Antibody Fv design against the molybdopterin synthase sulfur carrier subunit

This site asks one antibody to handle three kinds of chemistry: hydrophobic side chains on strands, a largely polar loop, and a C-terminal tail ending in two glycines, which offer only backbone to hold. The target is the molybdopterin synthase sulfur carrier subunit from Gammaproteobacteria. All structures and binding outcomes here are predicted rather than measured.

Target sequence: MVQLQFFASIREALGVGDEQLELPEDVRTVMELRYWLQQRSANWDQALSGTNILTAINHELVQGDANITDGDEIAWFPPVTGG

Starting Fv: VH: QVQLQESGPGLVKPSETLSLTCTVSGGSINNEGYLWGWIRQPPGKGLEWIGSIDYLGIKNYNPSLKSRVTISVDTSKNQFSLKMNSMTAADTAVYYCARHDGDDDDDDDDDDDIYLQYWGQGTLVTVSS VL: QSALTQPPSVSGAPGQRVAISCTGSSANIGAGRSVHWYQQLPRTAPKLLIYGNSKRASGVPDRFSGSQSGTSASLVITGLQPEDEADYFCQSLEAETYSPVFGTGTKVTVL

Here is the predicted structure of the unmutated complex.
Amino acid sequence: MVQLQFFASIREALGVGDEQLELPEDVRTVMELRYWLQQRSANWDQALSGTNILTAINHELVQGDANITDGDEIAWFPPVTGG
Amino acid sequence: QVQLQESGPGLVKPSETLSLTCTVSGGSINNEGYLWGWIRQPPGKGLEWIGSIDYLGIKNYNPSLKSRVTISVDTSKNQFSLKMNSMTAADTAVYYCARHDGDDDDDDDDDDDIYLQYWGQGTLVTVSS
Amino acid sequence: QSALTQPPSVSGAPGQRVAISCTGSSANIGAGRSVHWYQQLPRTAPKLLIYGNSKRASGVPDRFSGSQSGTSASLVITGLQPEDEADYFCQSLEAETYSPVFGTGTKVTVL
Repeated sequence: MVQLQFFASIREALGVGDEQLELPEDVRTVMELRYWLQQRSANWDQALSGTNILTAINHELVQGDANITDGDEIAWFPPVTGG
Repeated sequence: QVQLQESGPGLVKPSETLSLTCTVSGGSINNEGYLWGWIRQPPGKGLEWIGSIDYLGIKNYNPSLKSRVTISVDTSKNQFSLKMNSMTAADTAVYYCARHDGDDDDDDDDDDDIYLQYWGQGTLVTVSS
Repeated sequence: QSALTQPPSVSGAPGQRVAISCTGSSANIGAGRSVHWYQQLPRTAPKLLIYGNSKRASGVPDRFSGSQSGTSASLVITGLQPEDEADYFCQSLEAETYSPVFGTGTKVTVL
């Protein structure tokens, strides 16, 4: 069981900000989870297709791909836009 | 106008933990779209980025320092903090806090710029017995 | 993790032009990340000078200009003045880690 969070333009595109999910049998990493979520619909695919989308596990930015552990909080968000 | 001010001890003993706080005035740390972070400069040397935190508490750390560093934010006090464990003489430096900005021409897919718009005045931390 | 490379020093007489190079790699400048520049006067904090390759920060005179090409960038100071004597640092973003990376720094001396 993991907690998903979506922020900013991603949350707006999806219409949801969070979700509890029991991981599919074949999903073990954040990149695999993102791909699996993209298969839900054309809207999910489009919302998560950006090359610049950032991922955090438990409030720490992921550098590359990372394994998911039961109880993790996983967030997707766009890059910094201030200025 | 946004201002940042570092506070904390100027002297730390070897193996002990450095604890610094940055107080932000003239703007809110709770603003979406900025990062708040720390940079250090050993005397007579260059700049080294330590890490940053956003208003949601999402952290990013310099990989070479990550095992010793914790950055935290307290939005109610308009402050963010640095803890660095296991200090050695090599950690003697001026420590700066800074607001990190993104480029306002940025599109989602093309350009992920980060630059350091506002800096604190710096505080010298000396690691000595 | 590798710093951006800058010459250790450059010098010029008042009124002359100096240029400071900043050389990165495909992991930062060559990945399309912009270059920013900071001026550090003696015993002071760095101050933003140029951002987004070529945009001047507020209050920066137009004798300062920046450019980027390939994996490198350049800061040019025309009409060099005594108050320009300082250390100059470039900075970009390490794409894989989403982390700021600084140049090695250049001391500008006004003769």

HC and LC mark the binder's heavy and light chains, and numbering runs sequentially along each chain instead of following an antibody scheme. In the starting model, CDR-H1 lies against the target's tail, while the aspartate-rich CDR-H3 reaches the tail and target Asn52. CDR-H2 covers target Phe7, Ala56 and Phe77 and pairs with the backbone of target His59 and Leu61. CDR-L3 meets target Leu54, Leu61 and Gln63.

Round 1. The mutations are HC Asp104 to His and HC Asp109 to Ala, both in CDR-H3. The first aspartate rests against target Gly83, and the second makes a backbone hydrogen bond to target Asn52. Think of the pair as neutral for predicted binding; the starting design stays. HC His104 only grazes target Thr81, HC Ala109 keeps the hydrogen bond, and HC Asp110 settles against target Asn52. Neither lost carboxylate appears essential, perhaps partly because a backbone bond can survive a change of side chain.

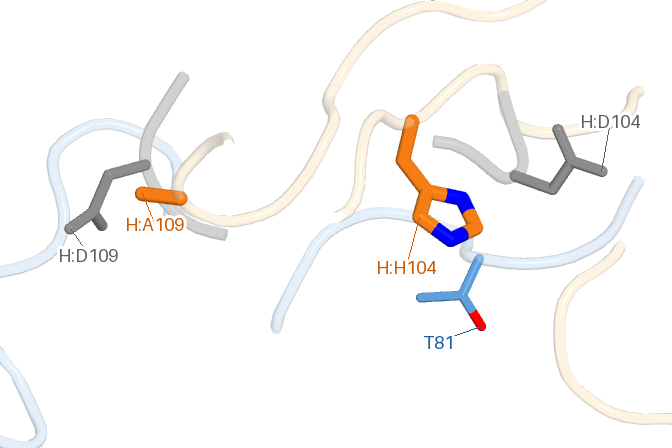
HC Asp104 to His and HC Asp109 to Ala with target Thr81, the old binder overlaid on the new pose, with old side chains gray, new ones orange and target residues blue. Only one of the repeated predictions is pictured each time, with dashes for its possible hydrogen bonds; the text follows the consensus of the predictions, so the two can differ.

Round 2. HC Gly33 to Asp in CDR-H1 comes with HC Asp112 to Gly in CDR-H3. The original glycine bonds backbone to backbone with target Gly82, and the original aspartate lies on target Pro79. Here is the call: predicted binding is up, and both mutations are carried forward. HC Asp33 keeps the bond and also presses against target Gly82, while HC Gly112 only brushes target Asn52 and Pro79. HC Asp104 gains contact with target Thr81, and HC Asn60 loses its hydrogen bond to target Gln63. A closer fit around the tail may explain the gain, but neither mutation can be credited alone.

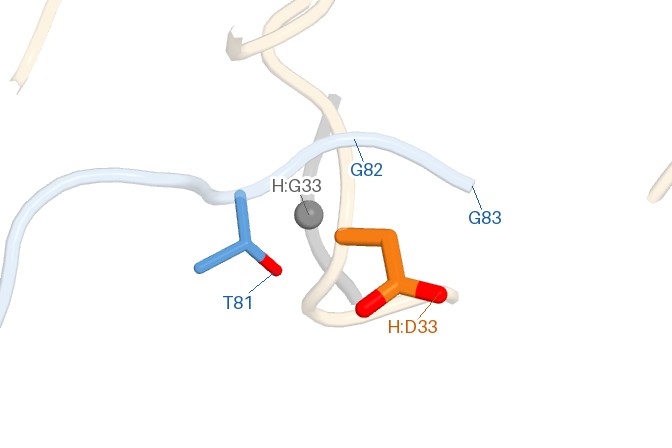
HC Gly33 to Asp, with target Thr81, Gly82 and Gly83.

Round 3. HC Leu35 to Glu changes a CDR-H1 contact with target Val80, and HC Lys59 to Thr changes the CDR-H2 residue whose backbone pairs with target His59 and Leu61. This variant matches the best design so far in modelled binding and is not kept. Both positions retain their contacts, and HC Thr59 adds a hydrogen bond to the backbone of target His59. HC Ile58 reaches target Leu61, but HC Asp110 loses a backbone bond to target Asn52, so gains and losses may cancel.

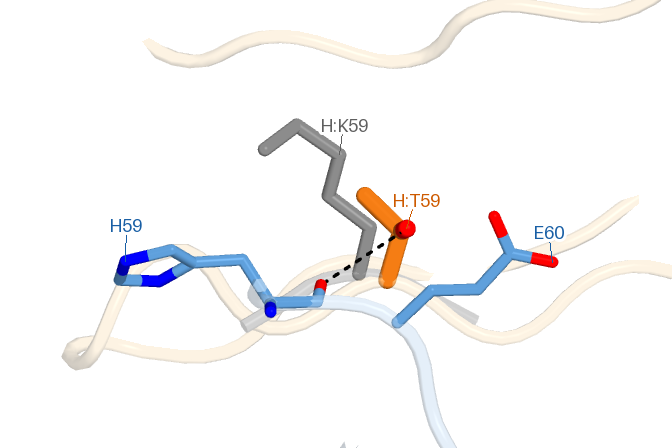
HC Lys59 to Thr, with target His59 and Glu60.

Round 4. HC Lys59 to Thr returns at the backbone pairing, now with HC Asp54 to Asn, at a CDR-H2 position with no stable target contact. Carrying both, the binder is predicted to bind much like the best design so far, which stays. The threonine again adds its bond to target His59, and HC Asn54 skims target Phe77. An extra hydrogen bond may buy little when it merely replaces one to water.

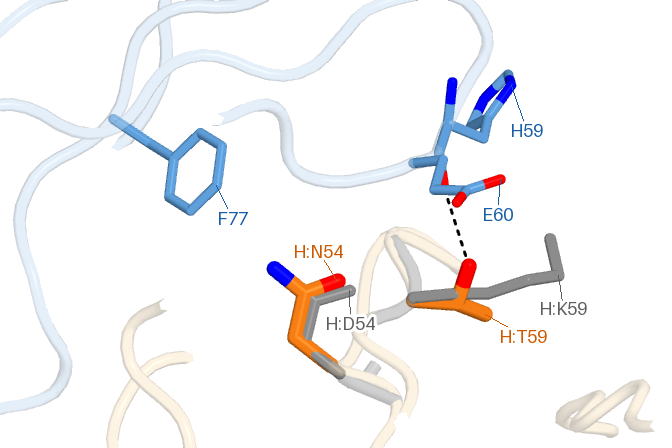
HC Lys59 to Thr and HC Asp54 to Asn, with target His59, Glu60 and Phe77.

Round 5. HC Gly102 to Glu in CDR-H3 is paired with LC Thr97 to Asn in CDR-L3. The glycine lightly touches target Val80, Thr81 and Gly82, and the threonine sits against target Gln63. For predicted binding, the pair is severely detrimental and is dropped. The model finds no reliable pose, so new contacts cannot be read. A charged side chain may not fit beside the tail, though this round cannot separate the mutations.

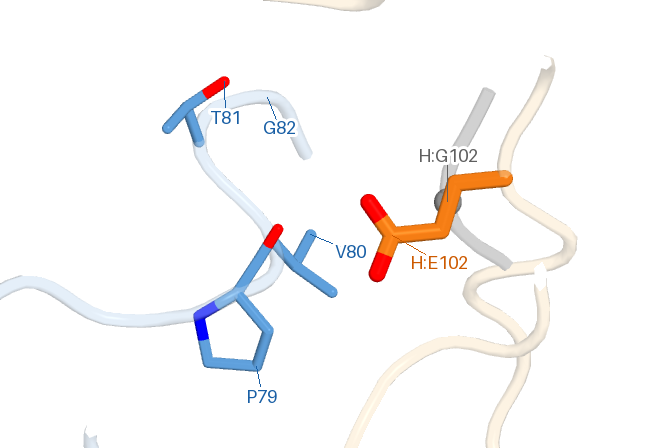
HC Gly102 to Glu, with target Pro79, Val80, Thr81 and Gly82.

Round 6. HC Leu35 to Glu is tried alone, replacing the leucine against target Val80. The mutation seems to help binding in the model and joins the best design so far. The glutamate still lies on the valine, plausibly through its methylene groups, while HC Asn60 and the backbone of HC Tyr61 gain hydrogen bonds to target Gln63. The benefit may come from a small shift in seating. HC Thr59 may have masked it in round 3, although the contacts do not establish how.

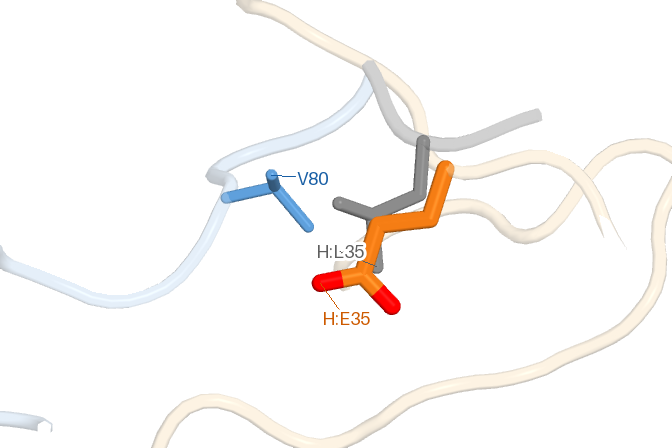
HC Leu35 to Glu, with target Val80.

Round 7. HC Asp104 to Ala and HC Asp110 to Ser alter CDR-H3, where the first residue contacts target Thr81 and the second makes a backbone bond to target Asn52. Think of these as neutral for computed binding; neither is kept. The alanine retains only a faint touch, and the serine has no lasting contact. As in round 1, this acidic stretch appears tolerant of change.

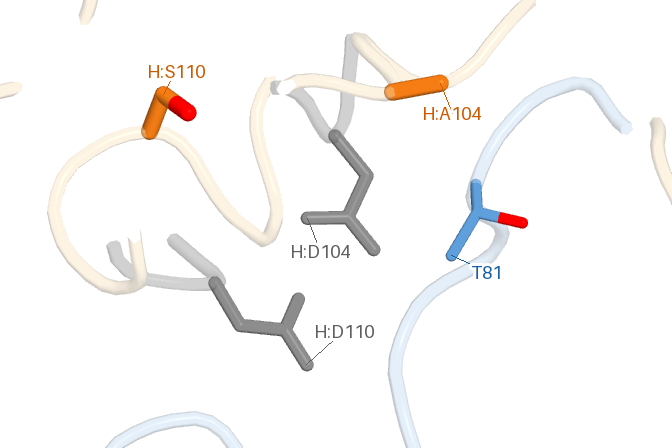
HC Asp110 to Ser and HC Asp104 to Ala with target Thr81, the old binder overlaid on the new pose.

Round 8. HC Tyr34 to Asp replaces the CDR-H1 ring lying against target Gly82 and Gly83. The call is that predicted binding is sharply down, and the tyrosine stays. The aspartate barely reaches target Val80, and neighbouring HC Asp33 loses both its hydrogen bond and its packing with target Gly82. Glycines leave the flat peptide backbone exposed, which probably suits a broad ring far better than a short carboxylate.

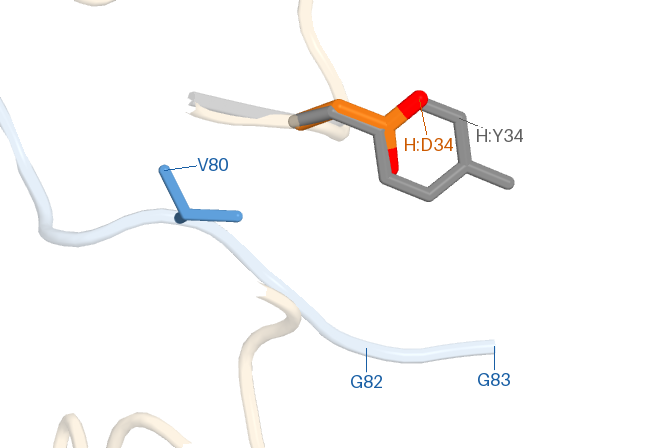
HC Tyr34 to Asp, with target Val80, Gly82 and Gly83.

Round 9. HC Tyr34 to Glu replaces the same ring on the terminal glycines, alongside LC Ser99 to Asn, at a CDR-L3 position grazing target Gln63. This variant falls far short of the best design so far in predicted binding and is discarded. HC Glu34 only brushes target Val80 and Gly83, LC Asn99 remains marginal, and HC Tyr61 loses its packing with target Glu60. Given round 8, the missing ring is the likelier cause, and a longer acid seems no substitute.

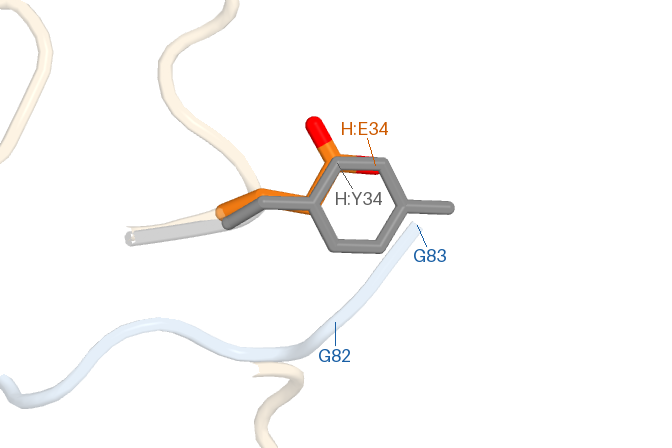
HC Tyr34 to Glu, with target Gly82 and Gly83.

Round 10. HC Leu56 to Tyr changes a CDR-H2 contact with target Phe7, while HC Ile114 to Leu changes a CDR-H3 residue just touching target Val80. Carrying both, the binder is expected to bind more strongly and becomes the best design so far. HC Tyr56 stays on target Phe7 and HC Ile58 joins it, although the hydrogen bonds gained in round 6 disappear. HC Leu114 keeps the same light touch. Better packing around the phenylalanine is a plausible reason, but the tyrosine is not tested alone.

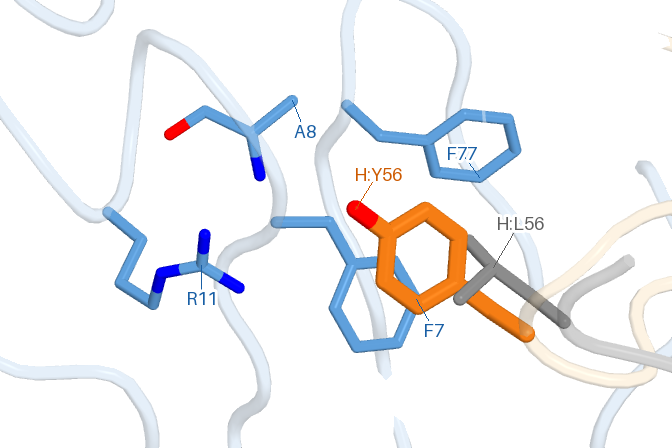
HC Leu56 to Tyr, with target Phe7, Ala8, Arg11 and Phe77.

Round 11. HC Lys59 to Leu and HC Tyr61 to Asn both fall in CDR-H2. The lysine pairs with the backbone of target His59 and Leu61, and the tyrosine now only skims target Glu60. For modelled binding, the combination is strongly detrimental and is not kept. The backbone pairing survives, and HC Asn61 grazes target Gln63, so the contacts do not explain the drop. Losing a positive charge near target Glu60, or the ring's support for the binder's loop, might contribute.

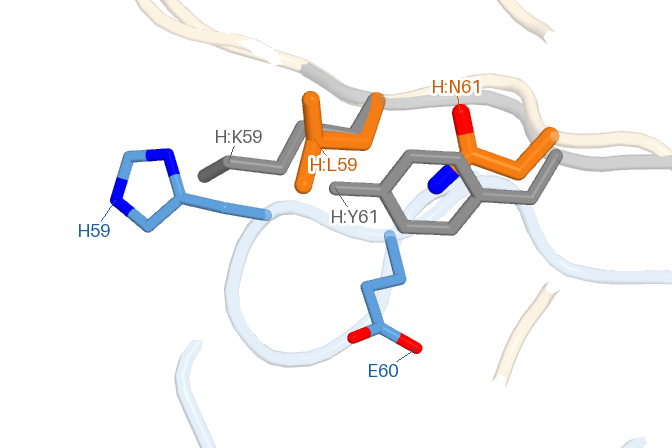
HC Lys59 to Leu and HC Tyr61 to Asn, with target His59 and Glu60.

Round 12. HC Tyr56 to Gly removes the side chain resting on target Phe7. This seems to hurt predicted binding badly, so the tyrosine remains. Glycine makes only glancing contact with target Phe7 and His59. It probably leaves hydrophobic surface uncovered and may also loosen CDR-H2.

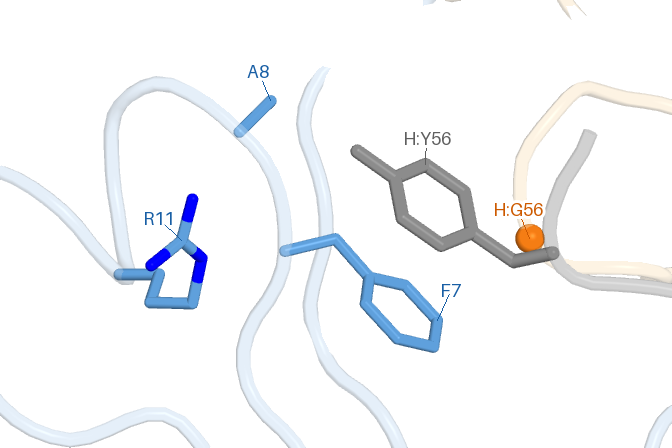
HC Tyr56 to Gly, with target Phe7, Ala8 and Arg11.

Round 13. HC Tyr56 to Leu restores the starting residue against target Phe7, and LC Thr97 to Asn changes the contact with target Gln63. Think of the pair as a downgrade to predicted binding; it is dropped. The leucine contacts target Phe7 and Phe77 and the asparagine stays on target Gln63, but HC Ile58 no longer packs against target Phe7. This fits a preference for the ring suggested by round 10, though the LC mutation may share responsibility.

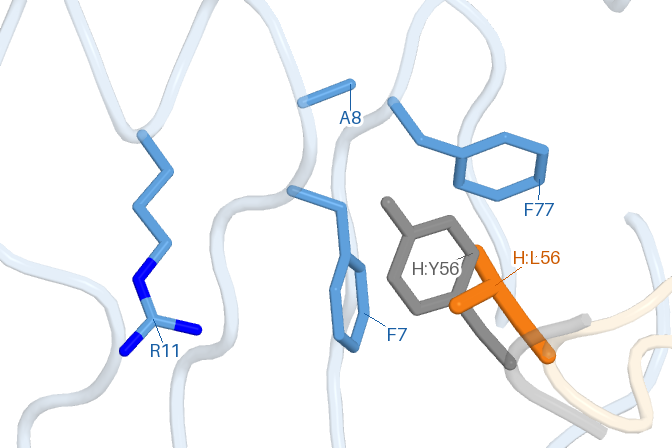
HC Tyr56 to Leu, with target Phe7, Ala8, Arg11 and Phe77.

Round 14. HC Asp33 to Ser comes with LC Glu96 to Asp in CDR-L3. The HC aspartate bonds to and lies against target Gly82, while the LC glutamate hardly reaches target Gln63. Here the call is flat for predicted binding, and neither mutation is adopted. HC Ser33 keeps the backbone bond without the packing, and LC Asp96 stays peripheral. The gain in round 2 therefore probably does not depend on a negative charge at HC position 33.

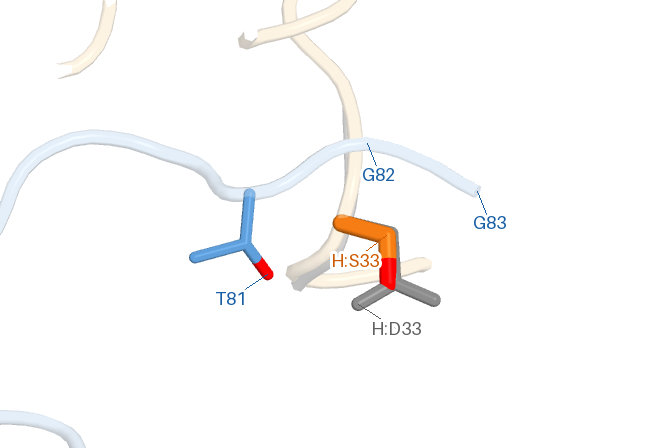
HC Asp33 to Ser, with target Thr81, Gly82 and Gly83.

Round 15. HC Gly102 to Lys adds a side chain where glycine brushes target Val80, Thr81 and Gly82. Carrying it, the binder is predicted to be far weaker than the best design so far, and glycine stays. The lysine bonds to the backbone of target Pro79, and HC Glu32 meets target Thr81, but HC Asp33 and HC Tyr34 both lose their hold on target Gly82. With round 5, where the added charge is opposite, this suggests that bulk here displaces the tail.

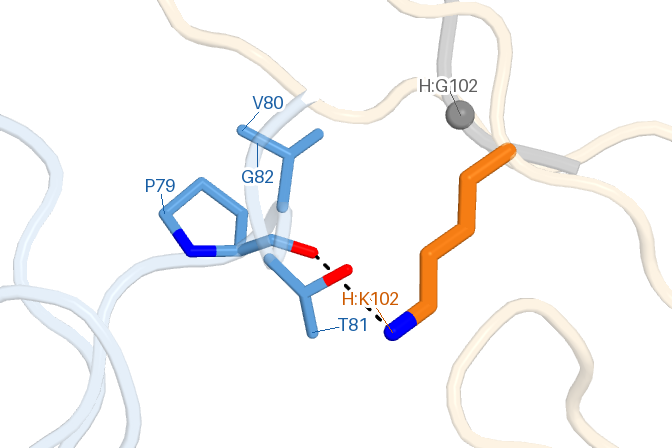
HC Gly102 to Lys, with target Pro79, Val80, Thr81 and Gly82.

Round 16. HC Leu114 to Phe enlarges the CDR-H3 residue lightly touching target Val80. For computed binding, the mutation is detrimental and is not kept. The ring finds no consistent target contact, and HC Asp104 loses its packing with target Thr81. The larger side chain may disturb how the loop sits.

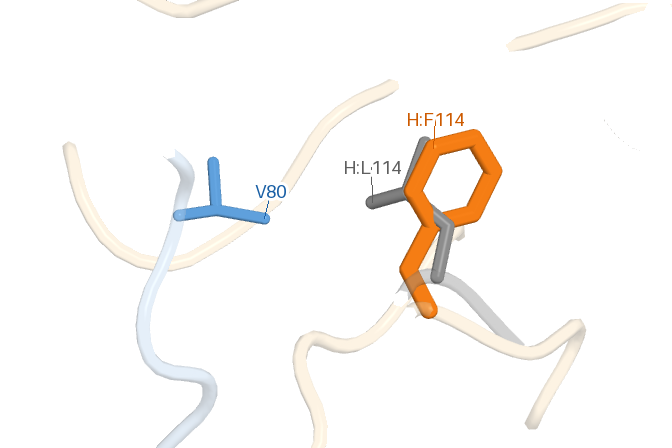
HC Leu114 to Phe, with target Val80.

Round 17. HC Leu114 to Tyr replaces the same leucine at the edge of target Val80. The mutation seems to hurt binding in the model, and leucine stays. Tyrosine does settle against the valine, so contacts alone do not explain the loss. Both rings fare worse whether or not they reach the target, suggesting that this position suits a smaller, aliphatic residue.

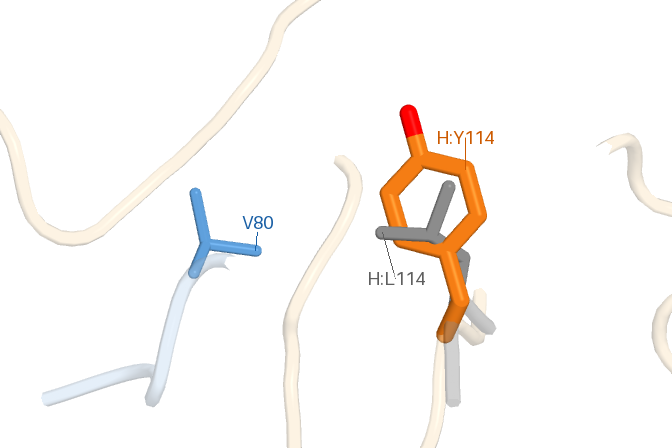
HC Leu114 to Tyr, with target Val80.

The best design overall comes from round 10 and carries five HC mutations: Gly33 to Asp, Leu35 to Glu, Leu56 to Tyr, Asp112 to Gly and Ile114 to Leu. Its predicted binding is far better than that of the starting design, with moderate confidence in the modelled interface.

Final Fv: VH: QVQLQESGPGLVKPSETLSLTCTVSGGSINNEDYEWGWIRQPPGKGLEWIGSIDYYGIKNYNPSLKSRVTISVDTSKNQFSLKMNSMTAADTAVYYCARHDGDDDDDDDDDGDLYLQYWGQGTLVTVSS VL: QSALTQPPSVSGAPGQRVAISCTGSSANIGAGRSVHWYQQLPRTAPKLLIYGNSKRASGVPDRFSGSQSGTSASLVITGLQPEDEADYFCQSLEAETYSPVFGTGTKVTVL

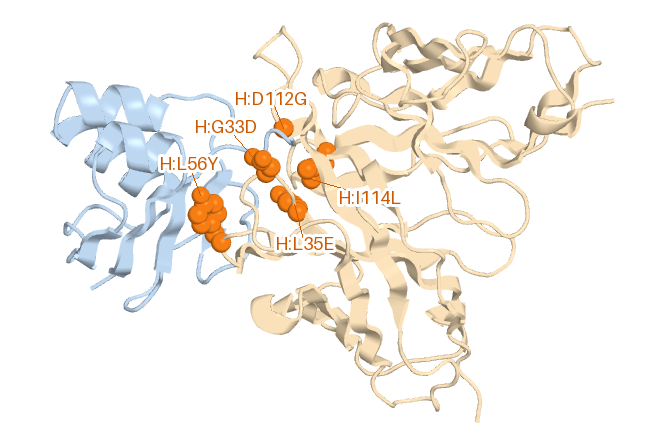
The whole final complex, with the target pale blue, the binder pale orange and side chains that differ from the start as orange spheres.

At the target's tail, the predictions favor a ring over the terminal glycines, supplied by HC Tyr34, and the space left by HC Gly102. They prefer glutamate to leucine at HC position 35 beside target Val80, and leucine to an aromatic at HC position 114. HC position 33 bonds through its backbone and appears to accept aspartate or serine.

On the hydrophobic strands, the predictions favor HC Tyr56 against target Phe7, with HC Ile58 spanning target Phe7, Ala56 and Phe77. LC Tyr98 covers target Leu54, Leu61 and Pro79, and HC Lys66 forms a salt bridge with target Glu60, though these two and HC Ile58 are untested by mutation. Along the polar loop, HC Lys59 supplies the backbone pairing, and keeping it, HC Tyr61 and LC Thr97 is the cautious reading of the paired mutations.

The predictions argue against acids at HC position 34, glycine at HC position 56, long side chains at HC position 102 and rings at HC position 114. The aspartates at HC positions 104, 109 and 110 appear replaceable, and a new hydrogen bond seems a poor trade for any loss of grip on the tail.